The starting design is a nanobody (VHH) modelled against a DUF2442 domain-containing protein from Bacteroidota.

Target sequence: MNTLERTLSIINVSFKDNSTMILDLSNKRSVYIPLNEFPVIAALTSEERGDFEIIDDEYLSFLEIDEIYSLKELIG

Starting design: QVQLQESGGGLVQPGGSLRLSCAASGFTSSIRYERWYRQAPGEEREFVAFIFASGGGTNYADSVKGRFTISRDNGKNTLYLQMNSLKPEDTAVYFCVATTTARVESWGQGTQVTVSS

Here is the predicted structure of the unmutated complex.
Amino acid sequence: MNTLERTLSIINVSFKDNSTMILDLSNKRSVYIPLNEFPVIAALTSEERGDFEIIDDEYLSFLEIDEIYSLKELIG
Amino acid sequence: QVQLQESGGGLVQPGGSLRLSCAASGFTSSIRYERWYRQAPGEEREFVAFIFASGGGTNYADSVKGRFTISRDNGKNTLYLQMNSLKPEDTAVYFCVATTTARVESWGQGTQVTVSS
């Protein structure tokens, strides 16, 4: 099938036009998420958004903020 | 450098409770967040729970939500995992992990939890 085994993973995160967060997933699909759905992330500068960490292939964290976002929360 | 020491594991019957502790020493002010992982024999390590050292937030694996609670006592530099309603599937070695602001990880030695009648 199309996963790393049986669970979707976050492979990469990128940003477009300061308005969209792009998640590349282990099933080779990408999800485009409007940043206005995540105001704390939207408030980061481009440099701050670039300083992220993917934890356990499933969670997204940014160094500048003390919040953690699960893949489920990000894609709904 | 951060050093971690787990304790509190043991044998418990299904439906029972245990509280794991993870005492941190060394440069503990550098810790940004901490996690609990578990590993059953022959399986890959599994994320269990996450907490920011600042108290900013927590997160849990779906398999433990509502049953496990991660917390910290900042005065003692100690991480806890309260495990309630334990199931045989929770049997594993549990590890605490601290990650610094420089993304340096330190792992404890692990403590065995066995849920069996």

Residues are numbered sequentially along each chain, not by an antibody scheme. All structures and outcomes here are a model's predictions, plausible but untested by experiment.

The binder sits on an acidic surface of strands and loops. In CDR1, R32 hydrogen-bonds to target S61 and the backbones of F62 and I65, and rests on L63. Binder Y33 hydrogen-bonds to target E53 and lies against it and I55, while binder R35 and framework Y37 engage target D56.

In CDR2, F50, F52, S54 and N59 cover the target's Y59 and D66–I68 loop. CDR3's R103 pairs with target D51, touches E53 and hydrogen-bonds to the backbone of target F52. From the framework, F47 meets target Y59, and D62 pairs with target K72.

Each variant is made from and compared with the baseline, the best design so far.

## Y33S

In terms of predicted binding, Y33S makes the binder inferior to the baseline. The original tyrosine supplies both a hydrogen bond to target E53 and a ring against I55. Serine keeps a hydroxyl but is probably too short for either job, and the model cannot place this variant with confidence.

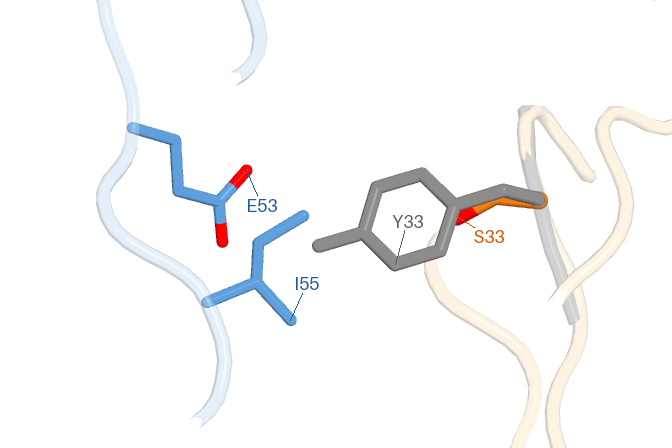
Y33S overlaid on the baseline pose near target E53 and I55, with the old side chain gray, the new one orange and target residues blue. Only one of the repeated predictions is pictured each time, with dashes for its possible hydrogen bonds; the text counts only contacts that most of the models share.

## F52Y and T58A

Applied together, F52Y and T58A are predicted to be neutral for binding. Binder Y52 keeps the ring's contacts with target D66, E67 and I68 and adds hydrogen bonds to S61 and the E67 backbone. Position 58 has no consistent contact either way. Binder F50 also reaches target I55, and binder R103 gains a salt bridge to E53, yet the extra contacts bring no clear benefit. The baseline stays.

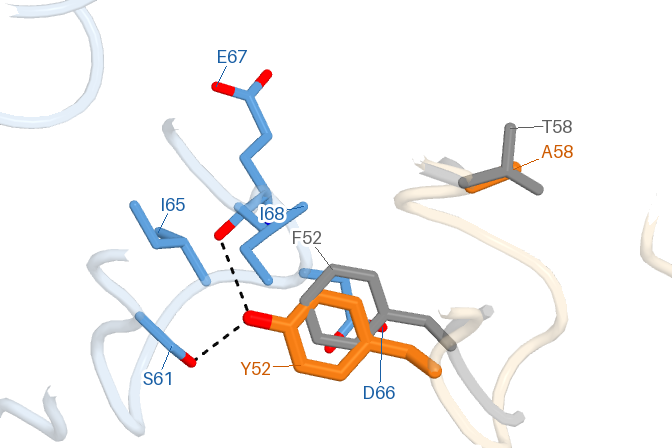
F52Y and T58A with target S61 and I65–I68.

## R32E and F52Y

From what the model says, R32E with F52Y likely diminishes binding, and no reliable pose emerges. Since F52Y is tolerated alongside T58A, suspicion falls on R32E. Glutamate cannot donate arginine's hydrogen bonds to target S61 and the nearby backbone, and it brings negative charge to an acidic surface.

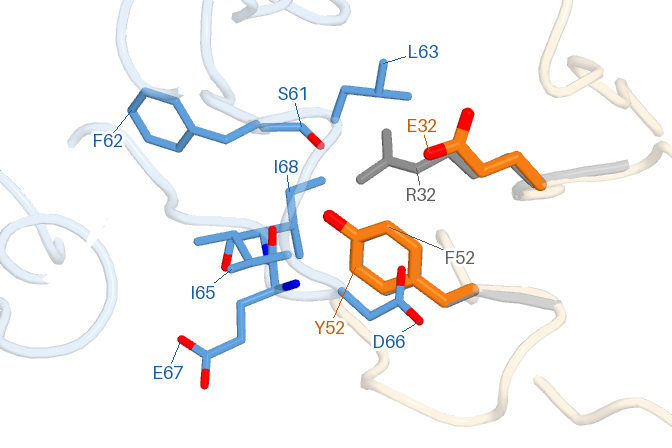
R32E and F52Y overlaid on the baseline pose, with target S61–L63 and I65–I68.

## G57L

For the binder in complex with the target, G57L is predicted to be affinity-neutral. The CDR2 glycine only grazes target D66, whereas leucine rests against I68, and binder R32 gains a salt bridge to target E53. Several binder residues already cover I68, so another may add little. The substitution is not kept.

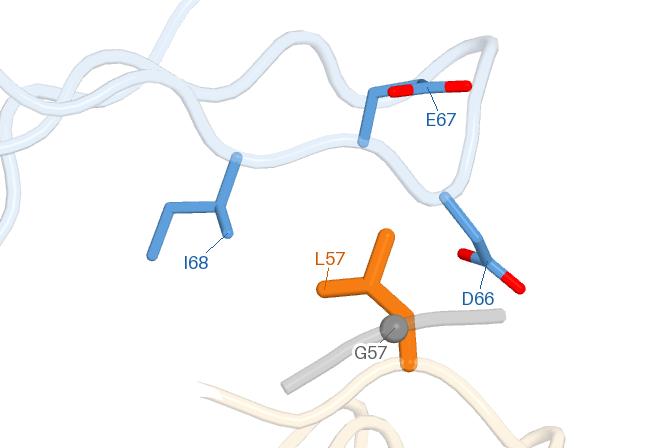
G57L beside target D66, E67 and I68.

## Y33N and F52I

With Y33N and F52I in place, the binder appears to underperform the baseline, and its position on the target is uncertain. Two rings go at once, one from target E53 and I55 and one from the D66–I68 loop. The smaller replacements may cover these surfaces poorly, but their effects cannot be separated.

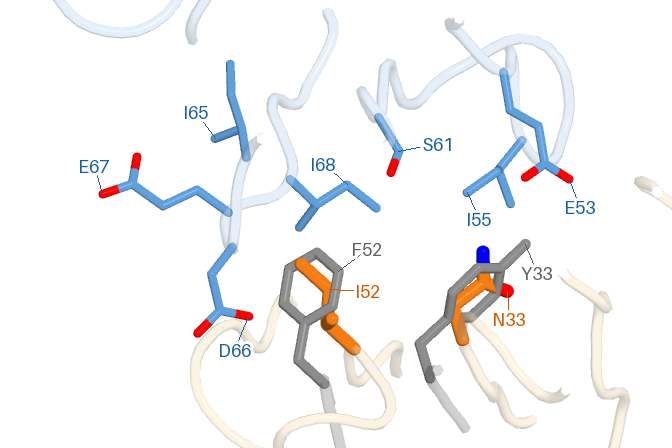
Y33N and F52I with target E53, I55, S61 and I65–I68.

## R32W and Y33E

The variant with R32W and Y33E is expected to bind less tightly than the baseline. It has no dependable pose. Tryptophan lacks the charge and flexible reach of the arginine at target S61, and glutamate would put an acid next to target E53. Either could be responsible.

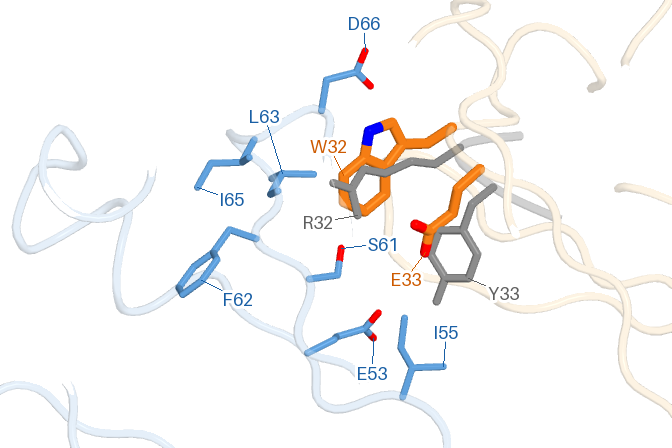
R32W and Y33E with target residues including E53, I55, S61 and L63.

## F50Y and F52H

In terms of predicted binding, F50Y with F52H leaves the binder on par with the baseline. Both original phenylalanines lie against target I68, and both replacements are more polar rings. The model does not settle on a pose, so the tie is weak evidence that these contacts survive. Neither substitution is kept.

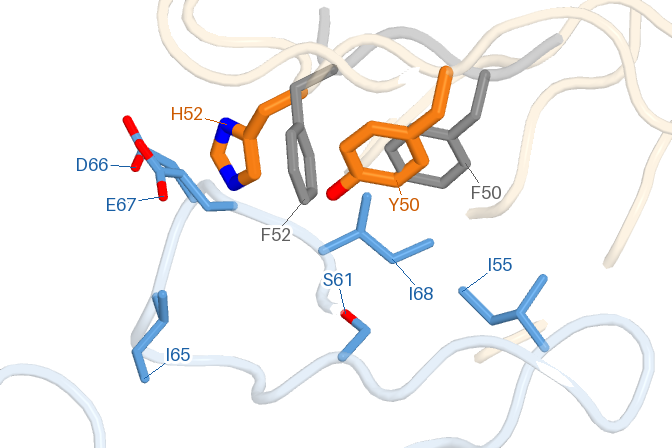
F50Y and F52H with target I55, S61 and I65–I68.

## T101S

Applied to this binder, T101S is predicted to be neutral. The CDR3 threonine only brushes target L63, and serine makes no lasting contact, so the missing methyl group probably contributes little. Binder R103 loses its salt bridge to target D51 without an evident cost. The baseline stands.

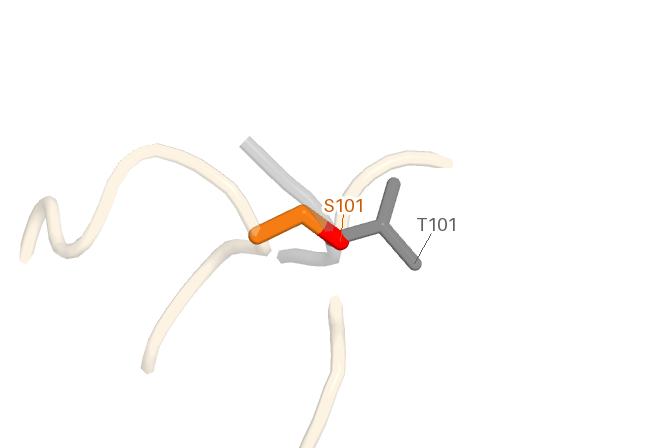
T101S, with no target residue close enough to be drawn.

## R35H and F52W

The model suggests that R35H with F52W likely weakens binding, and it gives no trustworthy placement. Histidine is shorter than arginine and mostly uncharged, so it would probably give up the salt bridge to target D56 and perhaps the contact with I55. Tryptophan may also crowd the target's D66–I68 loop. Neither effect is isolated.

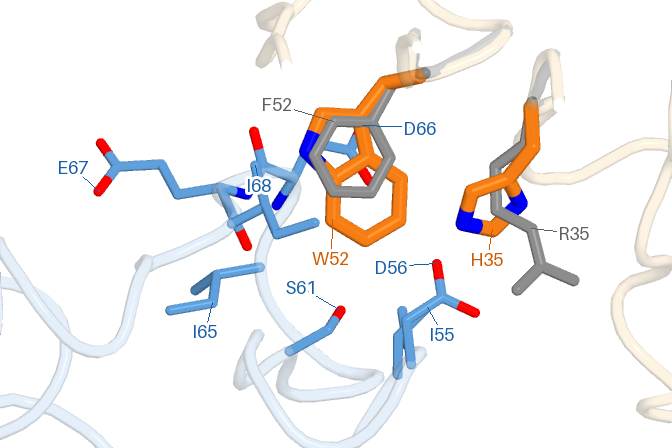
R35H and F52W overlaid on the baseline pose, with target I55, D56, S61 and I65–I68.

## Y33F and S54A

In the modelled complex, Y33F with S54A is an affinity-reducing change. Each substitution removes a hydroxyl that hydrogen-bonds to a target acid, E53 for binder position 33 and D66 for position 54. The pose becomes uncertain even though the ring at 33 remains, which suggests that at least one of these bonds matters.

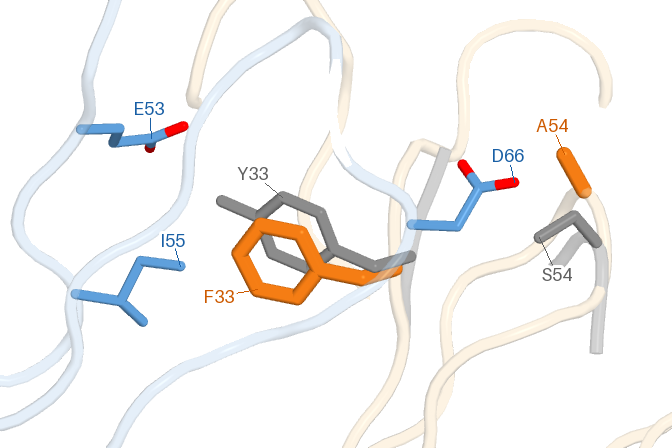
Y33F and S54A with target E53, I55 and D66.

## S54A and N59T

With S54A and N59T in place, the binder is predicted to match the baseline, which is retained. Alanine gives up the hydrogen bond to target D66, and binder T59 keeps contact with target Y59 but not I68. The bond from S54 thus looks dispensable, making Y33F the likelier cause of the previous variant's decline.

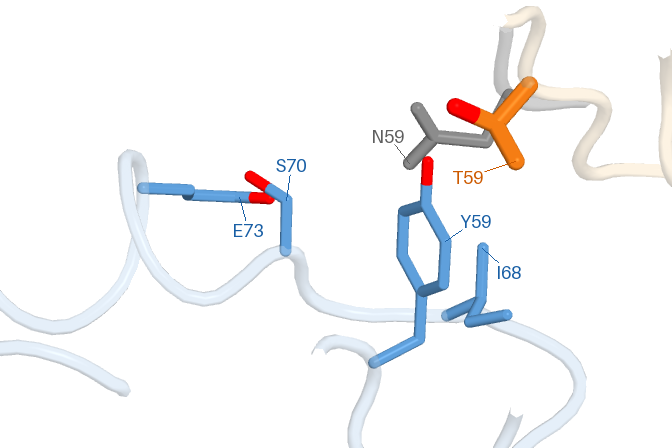
N59T with target Y59, I68, S70 and E73.

## Y33H

The Y33H variant should, by prediction, bind as well as the baseline. Like tyrosine, histidine hydrogen-bonds to target E53 and lies against E53 and I55, suggesting that this position needs a ring with a hydrogen-bond donor. Elsewhere, binder R32 gains a salt bridge to E53, R35 loses its bridge to target D56, and R103 no longer rests on E53. Tyrosine stays.

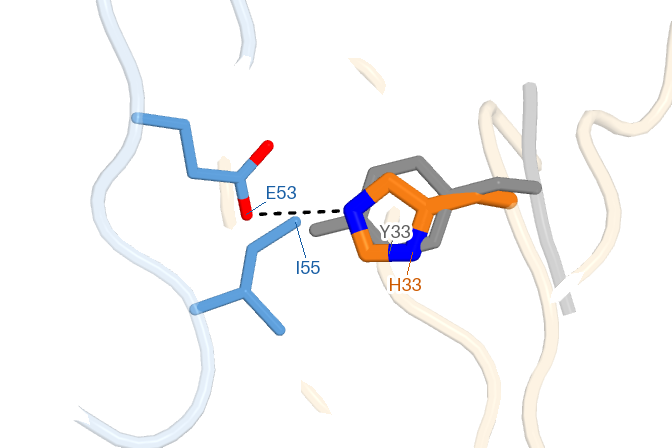
Y33H with target E53 and I55.

## S54R

For predicted binding, S54R puts the binder level with the baseline and is not adopted. Arginine could in principle pair with target D66, but here it makes only glancing contact and the serine's hydrogen bond is lost. A nearby opposite charge does not guarantee a salt bridge.

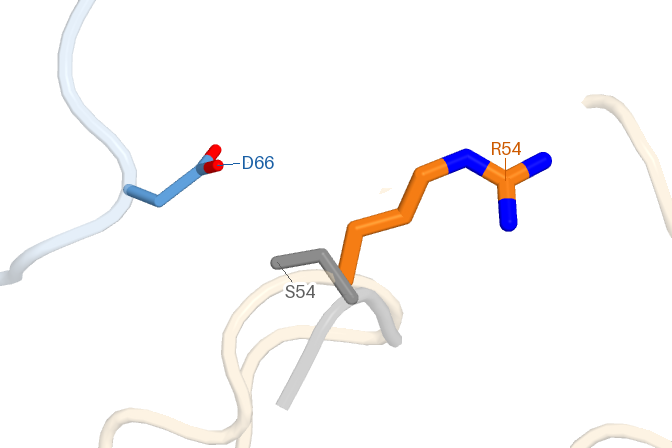
S54R beside target D66.

## Y33V and R103K

Applied together, Y33V and R103K are predicted to be detrimental to binding, leaving the pose unresolved. Valine offers neither a ring nor a donor to target E53, whereas lysine keeps the positive charge that faces target D51. The earlier results at binder position 33 make valine the more probable cause.

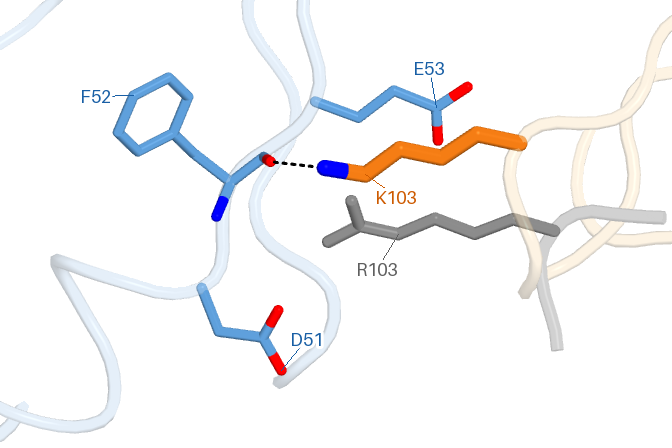
R103K with target D51, F52 and E53.

## T58I

According to the model, T58I likely enhances binding, and this variant becomes the baseline. Neither threonine nor isoleucine at this CDR2 position touches the target consistently, so contacts do not explain the gain. An indirect effect on the shape of CDR2 is possible.

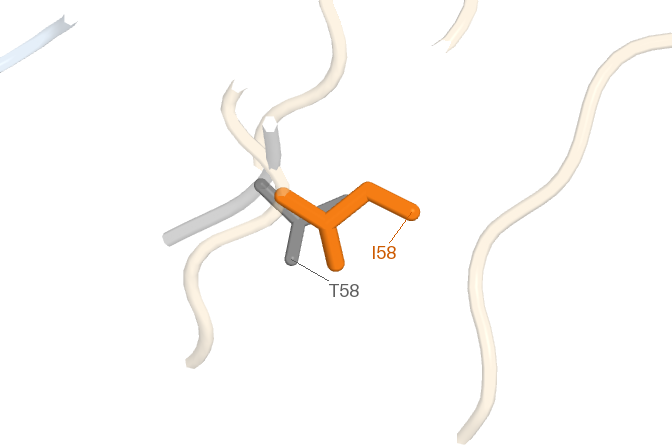
T58I, with no target residue near enough to be drawn.

## N59V and T101Y

In the modelled complex, N59V with T101Y is a strongly affinity-enhancing change, and both join T58I in the baseline. In the T58I design, binder N59 only skims target Y59. Valine sits against both Y59 and I68, a nonpolar patch that plausibly suits it better than an amide.

Binder Y101, like the threonine before it, hardly reaches target L63, and binder R32 loses its hydrogen bond to the target's I65 backbone. The visible contact gain is at valine, but neither substitution is tested alone, so the credit belongs to the pair.

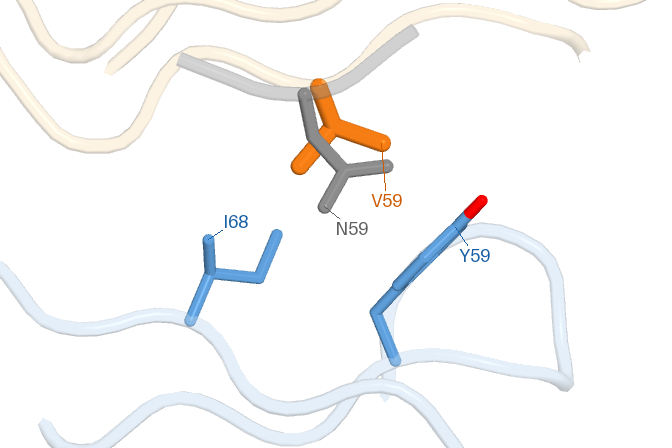
N59V with target Y59 and I68.

## T99S and R103K

With T99S and R103K in place, the binder is predicted to outbind the baseline, and both are kept. Binder T99 has only slight contact with target E53, and serine has no steady partner. Lysine preserves arginine's salt bridge to target D51 and hydrogen bond to the target's F52 backbone, but leans on L63 instead of E53.

Binder R32 loses its bond to the target's F62 backbone, and binder F50 loses a contact it has with I55 in the baseline. These changes do not clearly account for the gain, though they show that lysine can serve at 103 in the model.

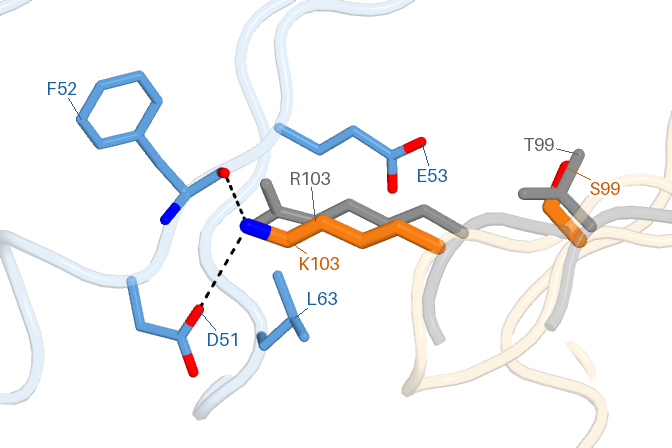
T99S and R103K with target D51, F52, E53 and L63.

## What the target wants

The best design carries T58I, N59V, T99S, T101Y and R103K. It is predicted to bind far better than the start, with moderate confidence in the modelled interface.

Final design: QVQLQESGGGLVQPGGSLRLSCAASGFTSSIRYERWYRQAPGEEREFVAFIFASGGGIVYADSVKGRFTISRDNGKNTLYLQMNSLKPEDTAVYFCVASTYAKVESWGQGTQVTVSS

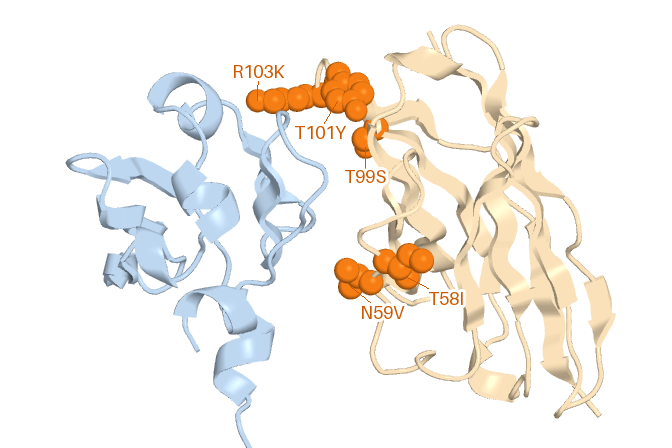
The final complex, with the target pale blue, the binder pale orange and the side chains that differ from the start as orange spheres.

The predictions favor positive charges and hydrogen-bond donors facing the target's acids. In the final design, binder R32 pairs with target E53 while engaging S61 and L63, R35 and Y37 hold D56, and K103 pairs with D51. Binder position 33 appears to need a ring that can donate a hydrogen bond to E53 while covering I55. Tyrosine and histidine both qualify.

Across target Y59 and the D66–I68 loop, the predictions favor nonpolar coverage from binder F50, F52 and V59, with tyrosine tolerated at 52. Binder positions 54 and 57 look permissive. I58, S99 and Y101 belong to favored variants despite little or no target contact.

The changes to avoid are side chains at 33 that lack the ring or the donor and, less certainly because they are only tested in pairs, replacements of R32 or R35 that give up the positive charge. Extra contacts alone are no assurance of better predicted binding.